# Mutating a minibinder against XisI

The target was the bacterial XisI protein.

Target sequence: MEEVSRLRNIIEKVLREHAEFYRAANAQHSDENMVEVVFDREGDHYVLFNIAWEGYQRTHYTVVHLDIIGGKIWIQKDSTEEGVATDLEKYGVPKDKIVLAFKSPALRKYTEYAAA

Starting binder sequence: GLTRAERDFLSEEGKEDRDELVDKLGRILNIEPESPEELERLRQALREAIAGYGRASREEELEIFRRYGIDLSDEQLSDFLFAVRTRIAAFAAR

Backbone model:
């Protein structure tokens, strides 16, 4: 309970820091482009997403998606350069509480992180 | 046209940053080459695709990867373009 609340706070802090960085990086930001977060604390779904126009092409995609499942942080998607797992570890989340969910279940056992 | 930051990043000044990004893009795109040859083809495709940033259309970028035997999904291409844009911003901030 208190540990899950701590994980939520860490997740939100990490994703907000990334969002702020990406917003600052978009010096020519238009009103229709956005880098935003969506936090569902009730279902424990945490998303950082990007929306943009590149000429006539629409970009709409998730940059990071984290869930809390069974007291562990499941990284469902992570297209950050350095990897969100290292940010979580810097805030004190141990490796055995992190699942690289974007890897197939068979491959997770070859990582330093939890398989499930 | 290209912004100043984009021009500088694509010039000799940005070479180290481009090389570093190439080394990270396989993980970012969740592509796992099965051989040294596949890894080198991926690296070459990434270098050429980065060199086209800001001038090549999305379809032209996809075609670069296809010439190296790599079929990116639409989501993977978006991840690629976002990673390049982000690295350019970090490069320019220094």
């Amino acid at each position: 309970m208190e540990e899950v609340s701590r994980l939520r706070n860490i997740i939100e802090k990490v994703l907000r820091e990334h969002a702020e960085f990406y917003r600052a990086a978009n010096a020519q930001h238009s009103d229709e482009n956005m880098v935003e977060v969506v936090f569902d604390r009730e279902g424990d779904h945490y998303v950082l997403f990007n929306i943009a126009w590149e000429g006539y092409q629409r970009t709409h995609y998730t940059v990071v998606h984290l869930d809390i499942i069974g007291g562990k942080i499941w990284i469902q998607k992570d297209s950050t350069e350095e990897g969100v797992a290292t940010d979580l570890e810097k805030y004190g989340v141990p490796k055995d509480k992190i699942v690289l969910a974007f890897k197939s279940p068979a491959l997770r056992k070859y990582t330093e992180y939890a398989a499930a | 046209g290209l912004t100043r930051a984009e021009r500088d990043f694509l010039s000799e000044e940005g070479k180290e940053d481009r090389d570093e990004l190439v080394d990270k893009l396989g993980r970012i795109l969740n592509i796992e080459p099965e051989s040294p040859e596949e890894l080198e083809r991926l690296r070459q495709a990434l270098r050429e695709a980065i060199a086209g940033y800001g001038r090549a259309s999305r379809e032209e970028e996809l075609e670069i990867f296809r010439r190296y035997g790599i079929d990116l999904s639409d989501e993977q291409l978006s991840d690629f373009l976002f990673a390049v844009r982000t690295r350019i911003a970090a490069f320019a901030a220094r």

All structures and changes in binding described here were computed by a model, and none was measured.

## Round 1: L21→Y

The predicted effect of L21→Y was negative, so the starting design remained the reference. Leucine and tyrosine at this position in binder helix 2 both rested against target E81. The larger aromatic ring found no new partner, but the contacts did not explain the decline.

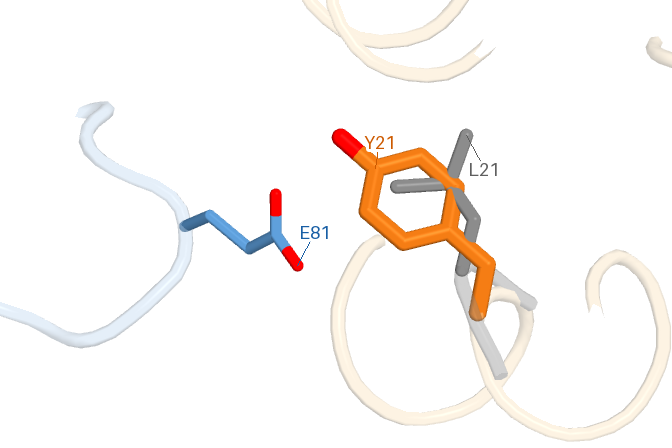
L21→Y beside target E81, with the old side chain in gray, the new one in orange and the target in blue. Here and below, any dashes link polar atoms that lie close in one sampled model; a bond that most other predictions lack is treated as absent in the text.

## Round 2: L21→Y/K24→E/E32→R/S78→M

This combination was computed to be strongly unfavorable and was discarded. The model could not place the variant reliably. In the reference, binder K24 formed salt bridges with target E81 and E82, and binder E32 with target K103. Reversing both charges could have turned attraction into repulsion, though the other two mutations may have contributed.

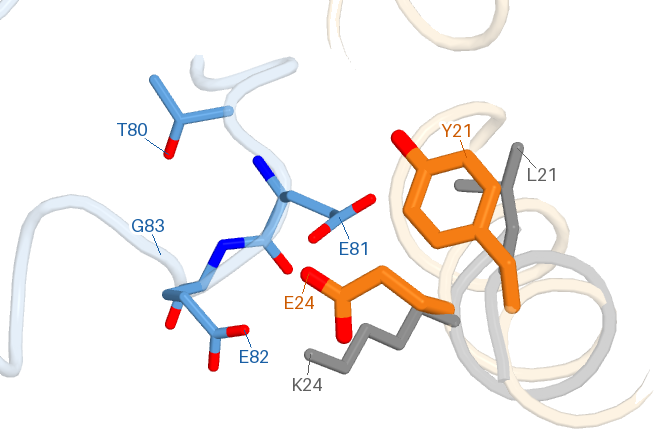
K24→E and L21→Y, laid onto the reference pose near target T80, E81, E82 and G83.

## Round 3: S78→V

S78→V was computed to be about neutral and was not kept. In binder helix 5, serine had touched target Y61, while valine reached both Y61 and T59. Binder E75 meanwhile stopped lying against target K77. The serine hydroxyl therefore seemed dispensable.

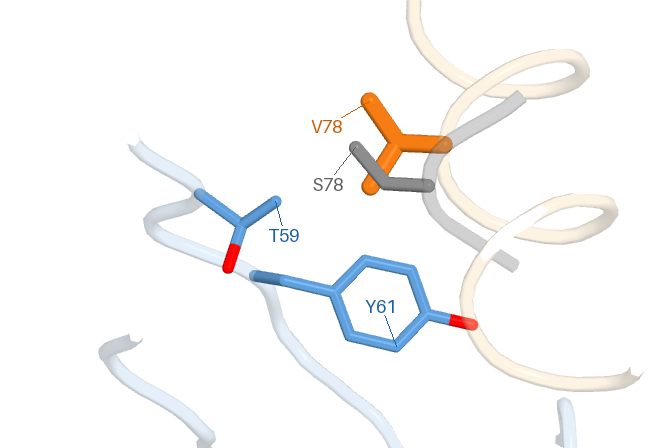
S78→V with target T59 and Y61.

## Round 4: R27→E/E75→M/D79→N/R85→I

These mutations had a large negative predicted effect and were dropped. No dependable binding pose emerged. Binder R27 had hydrogen-bonded to the backbone of target T80 and E81, binder R85 to target N26, and binder E75 and D79 had both paired with target K77. The replacements were poorly suited to those roles, but their individual costs could not be separated.

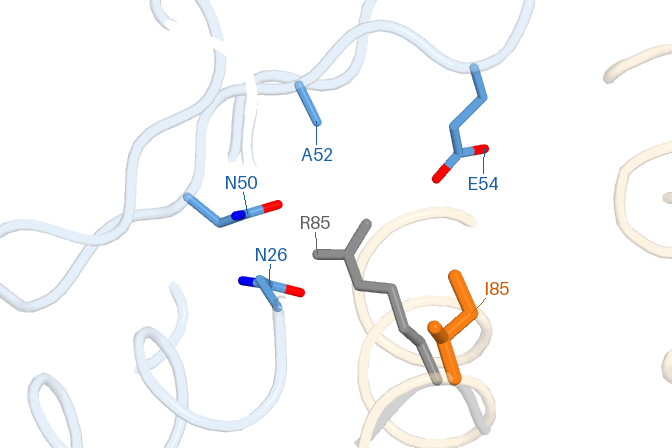
R85→I, laid onto the reference pose near target N26, N50, A52 and E54.

## Round 5: E75→D/F82→H

The pair was computed to be highly unfavorable, leaving the reference unchanged. Binder F82 had nestled among target Y22, N50, Y61 and V63, whereas the smaller, more polar histidine reached only the tyrosines. The shorter D75 lost the salt bridge to target K77, and binder D79 lost its hydrogen bond to target S79. Poorer filling of an aromatic patch was one plausible cause.

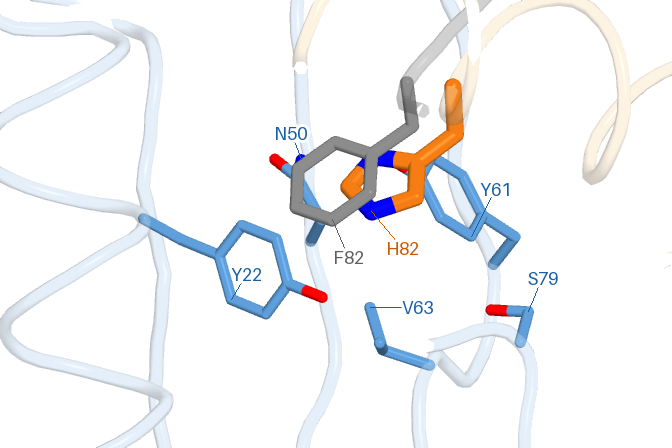
F82→H among target Y22, N50, Y61, V63 and S79.

## Round 6: Q44→R/D79→V

The predicted effect of Q44→R/D79→V was positive, and the variant became the reference. Binder position 44, in helix 3, made no lasting target contact with either side chain. At binder position 79, valine gave up aspartate's salt bridge to target K77 and hydrogen bond to target S79, and settled against target Y61, as binder E75 now did too. Covering that ring may have outweighed the lost polar bonds, although an indirect contribution from R44 remained possible.

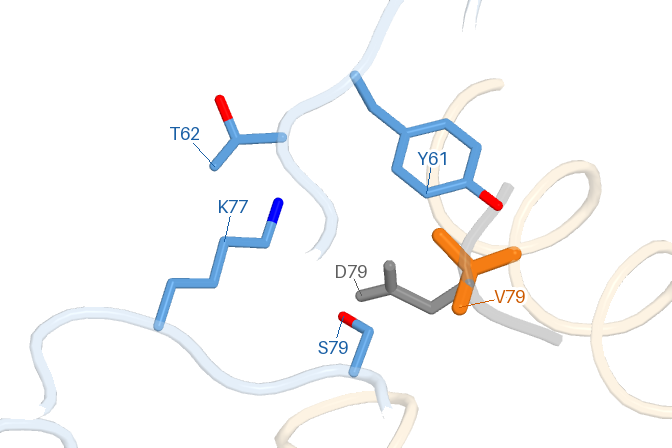
D79→V near target Y61, T62, K77 and S79.

## Round 7: I28→Y/R85→H

Together, these were computed to be very unfavorable and were rejected. The variant's position on the target was uncertain. Binder I28 had fitted against target S79 and E81, while binder R85 had hydrogen-bonded to target N26 and touched H29. Tyrosine may have been too bulky, or histidine too short.

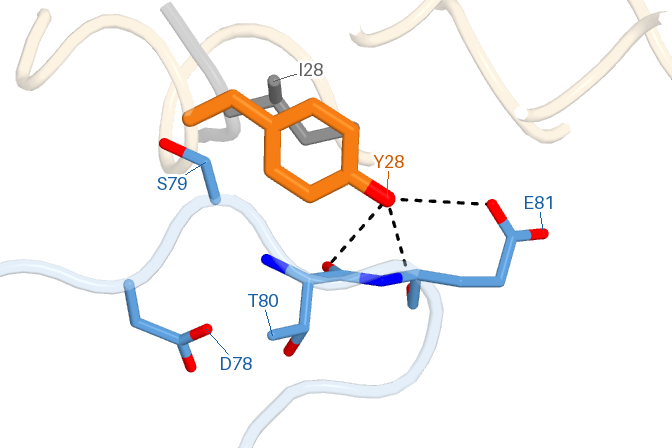
I28→Y near target D78, S79, T80 and E81.

## Round 8: E32→Q/E75→D/R87→K/A89→Y

This set had a negative predicted effect and was not carried forward. Binder Y89 extended alanine's contact with target A25 to F21 and A24, and binder K87 preserved the salt bridge to target E81. However, binder D75 lost target Y61 and K77, and binder Q32 lost an already faint contact with target K103 and L107. Binder E20 also came near the like charge of target E81. These costs may have outweighed the tyrosine's wider reach.

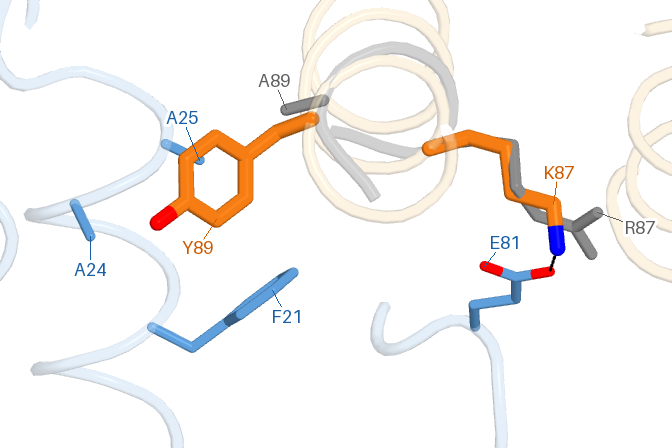
A89→Y and R87→K with target F21, A24, A25 and E81.

## Round 9: E75→D/R87→H

The predicted effect of E75→D/R87→H was strongly negative, and the reference stood. Binder D75 only grazed target H60, Y61 and K77, and binder H87 replaced the salt bridge to target E81 with a hydrogen bond. Binder L21, T86 and A89 also lost their contacts with target E81, F21 and A25, respectively. Both mutations removed a charge pair, so either could have been responsible.

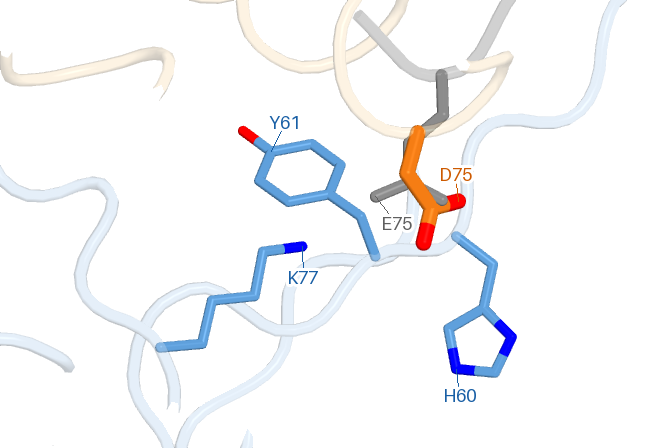
E75→D near target H60, Y61 and K77.

## Round 10: R87→H

On its own, R87→H was computed to be strongly unfavorable and was discarded. Histidine again hydrogen-bonded to target E81 without forming a salt bridge, and binder L21 again lost touch with that glutamate. Binder I28 gained a backbone hydrogen bond to target S79. A short, mostly neutral side chain seemed a poor substitute for arginine here, which could account for much of round 9.

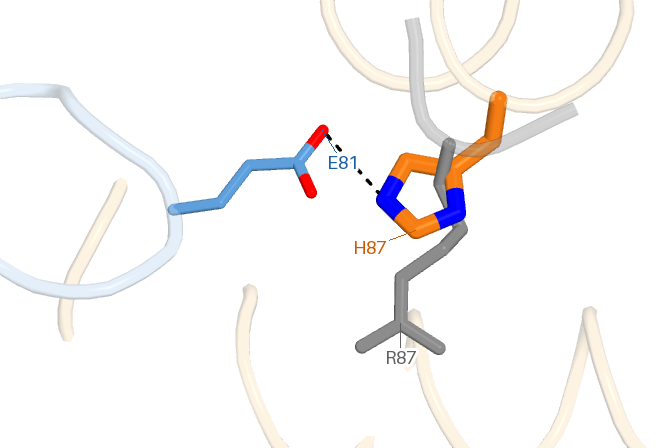
R87→H beside target E81.

## Round 11: V79→I

V79→I was computed to be favorable, giving a new reference. The binder's isoleucine kept valine's contact with target Y61 and also reached target S79. Since nothing else was mutated, the gain belonged to this substitution, probably because the extra carbon filled the space better.

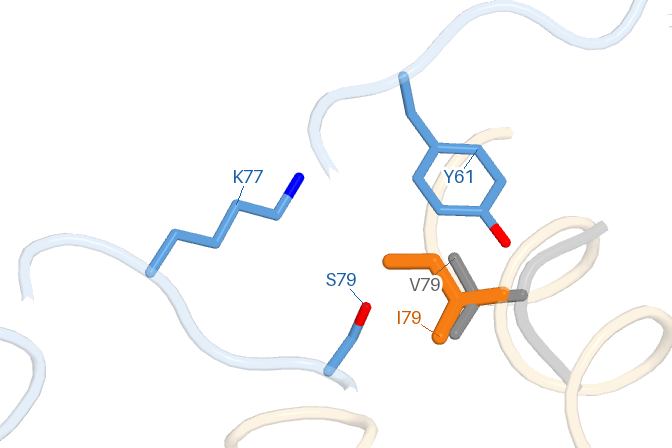
V79→I with target Y61, K77 and S79.

## Round 12: R87→H

In the I79 background, R87→H had a large negative predicted effect and was rejected. The salt bridge to target E81 again became a hydrogen bond, binder L21 lost E81, and binder I79 lost target S79. Binder I28 gained its backbone bond to S79 as before. The repeat strengthened the inference that position 87 needed a positive charge.

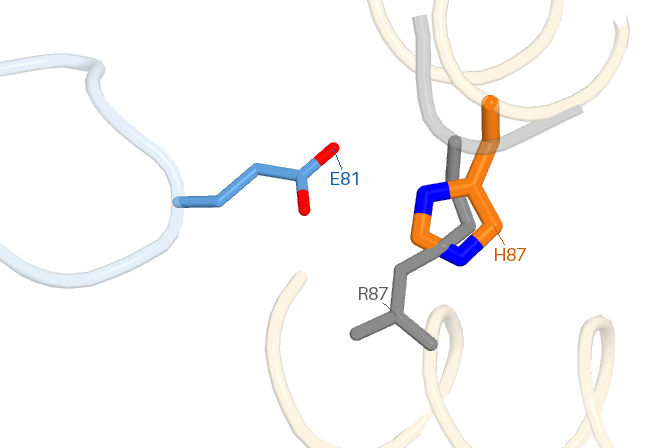
R87→H in the I79 background, beside target E81.

## Round 13: I28→V/S78→Q/I79→L/R85→Q

The combination was computed to be highly unfavorable and was set aside. Binder L79 kept isoleucine's partners, binder Q78 added target T59, and binder V28 lost target T80 but made a backbone hydrogen bond to S79. Binder Q85 traded the reference's salt bridge with target E54 for a hydrogen bond to N26. Elsewhere, binder L21, K24 and R27 each lost an interaction with target T80 or E81. Loosening around that loop may have mattered, but no single mutation could be blamed.

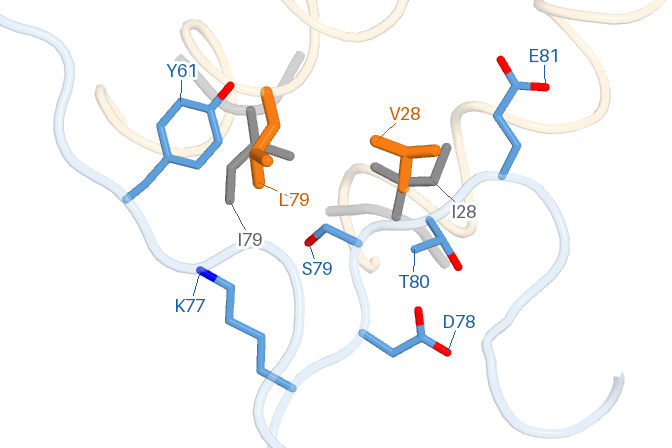
I28→V and I79→L near target Y61 and K77 through E81.

## Round 14: G26→E/E61→Q/E75→D/I79→E

The predicted effect was positive, and all four mutations entered the reference. Binder positions 26 and 61 had no stable target contacts before or after. Binder D75 stayed against target Y61 but lost the salt bridge to K77. Binder E79 took over that bridge, hydrogen-bonded to target S79 and still touched Y61.

Glutamate thus appeared to combine the polar bonds of the original aspartate with the ring contact of valine and isoleucine, though its contribution was not isolated. Binder R27 also gained target D78 and F102, while binder E32 lost its pairing with target K103.

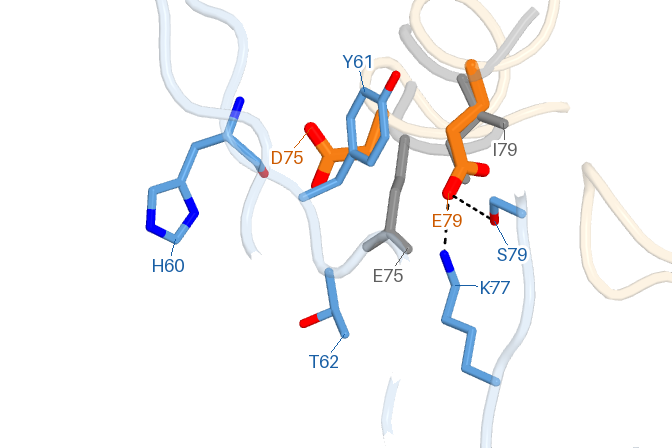
I79→E and E75→D with target H60, Y61, T62, K77 and S79.

## Round 15: N30→D/R58→H/F82→H/R85→K

These changes were computed to be very unfavorable and were not retained. The model found no convincing placement. In the reference, binder N30 only brushed the target, but binder R58 hydrogen-bonded to target Q57, binder F82 covered target F21, Y22 and A25, and binder R85 engaged target A25, H29 and E54. Several supports may have weakened at once.

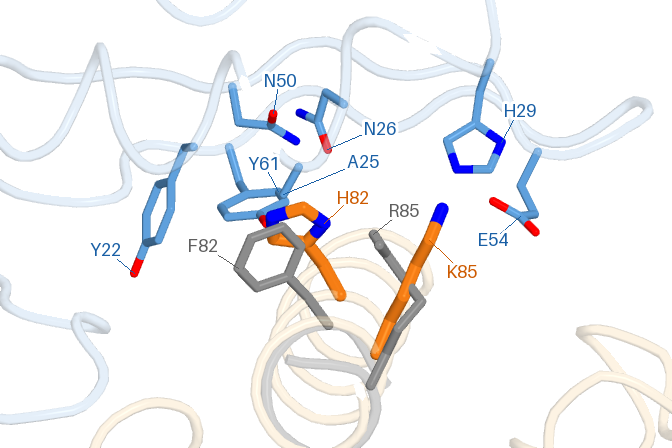
F82→H and R85→K near target Y22, A25, N26, H29, N50, E54 and Y61.

## Round 16: R58→K

R58→K had a strongly negative predicted effect, so arginine stayed. In binder helix 4, lysine still touched target Q57 and gained a salt bridge to E54, but lost the hydrogen bond to Q57. Farther away, binder R27 lost target F102, and binder I28 and E32 lost backbone hydrogen bonds, while binder F82 and R85 gained contacts. Charge alone seemed insufficient, and arginine's guanidinium group may have helped hold the binder in position.

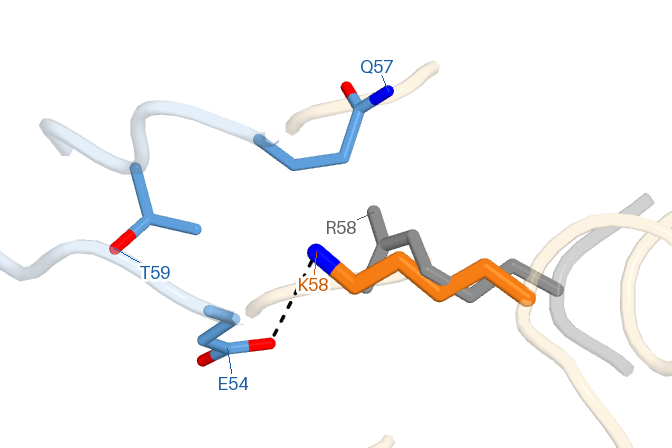
R58→K with target E54, Q57 and T59.

## Round 17: K24→A/I64→V/S78→D/E79→R

This set was computed to be strongly unfavorable and was dropped. Binder A24 lost the salt bridges to target E81 and E82, while binder R79 put a positive charge beside target K77, which now paired with binder D75. Binder D78 still touched target Y61, and binder position 64 remained out of contact. The charge changes at 24 and 79 were the likeliest causes.

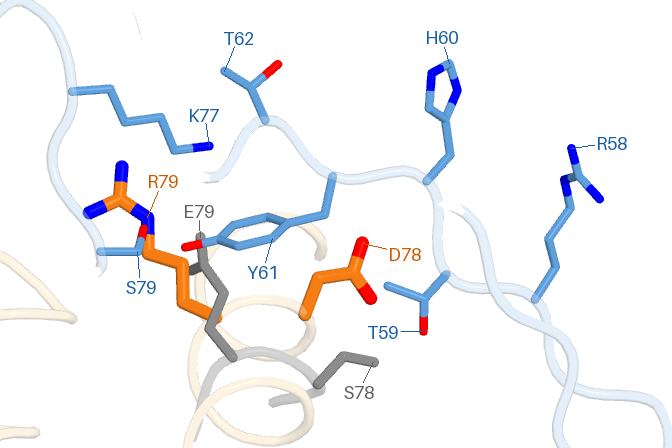
E79→R and S78→D near target R58 through T62, K77 and S79.

## Round 18: R18→A/K24→R/F82→H/T86→V

The predicted effect was large and negative, and the reference was retained. Binder R24 kept lysine's salt bridges, binder V86 still met target F21, and binder position 18 had no steady partner either way. Binder H82, however, lost target F21 and A25, keeping only Y22. That echoed round 5 and pointed to F82→H, although it was never tested alone.

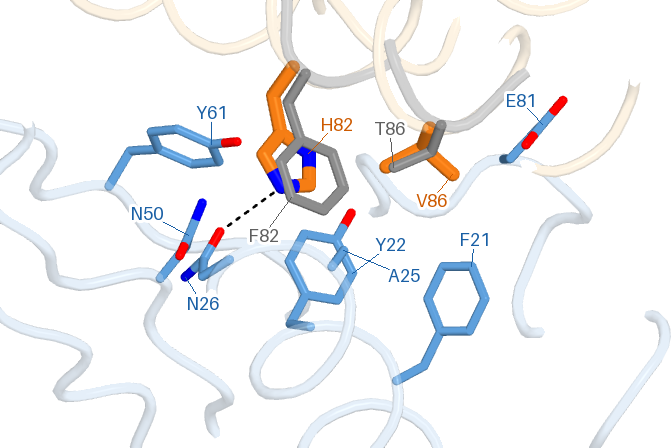
F82→H and T86→V near target F21, Y22, A25, N26, N50, Y61 and E81.

## The resulting design

The best design came from round 14 and differed from the start by G26→E/Q44→R/E61→Q/E75→D/D79→E. Its predicted binding was far better than the starting design's, and its interface was modelled with confidence.

Final binder sequence: GLTRAERDFLSEEGKEDRDELVDKLERILNIEPESPEELERLRRALREAIAGYGRASREEQLEIFRRYGIDLSDDQLSEFLFAVRTRIAAFAAR

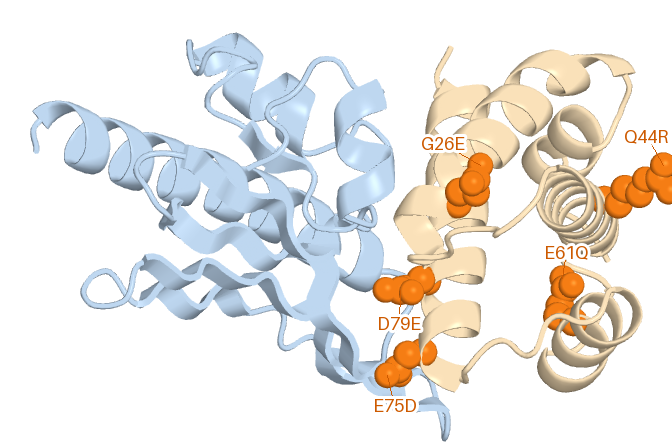
The final complex, with the target in pale blue, the binder in pale orange and side chains that differ from the start as orange spheres.

## What XisI wants from a binder

The predictions favored positive charge around target E81 and E82, supplied by binder K24 and R87. Binder L21 lay against that loop, R27 bonded to its backbone and paired with target D78, and I28 met target S79. Opposite target Q57, binder position 58 favored arginine over lysine.

Binder position 79 favored a side chain able to reach target Y61. Isoleucine improved on valine, and the best design used glutamate, which also engaged target K77 and S79. Phenylalanine at binder position 82 suited the patch of target F21, Y22 and A25, with binder T86 alongside and R85 reaching target H29 and E54. Binder position 78 accepted serine or valine.

The clearest substitutions to avoid in the binder were R87→H, R58→K and, less severely, L21→Y, each tested alone. Evidence from combinations also argued against histidine at 82, replacing R85, removing the positive charge at 24 and placing one at 79.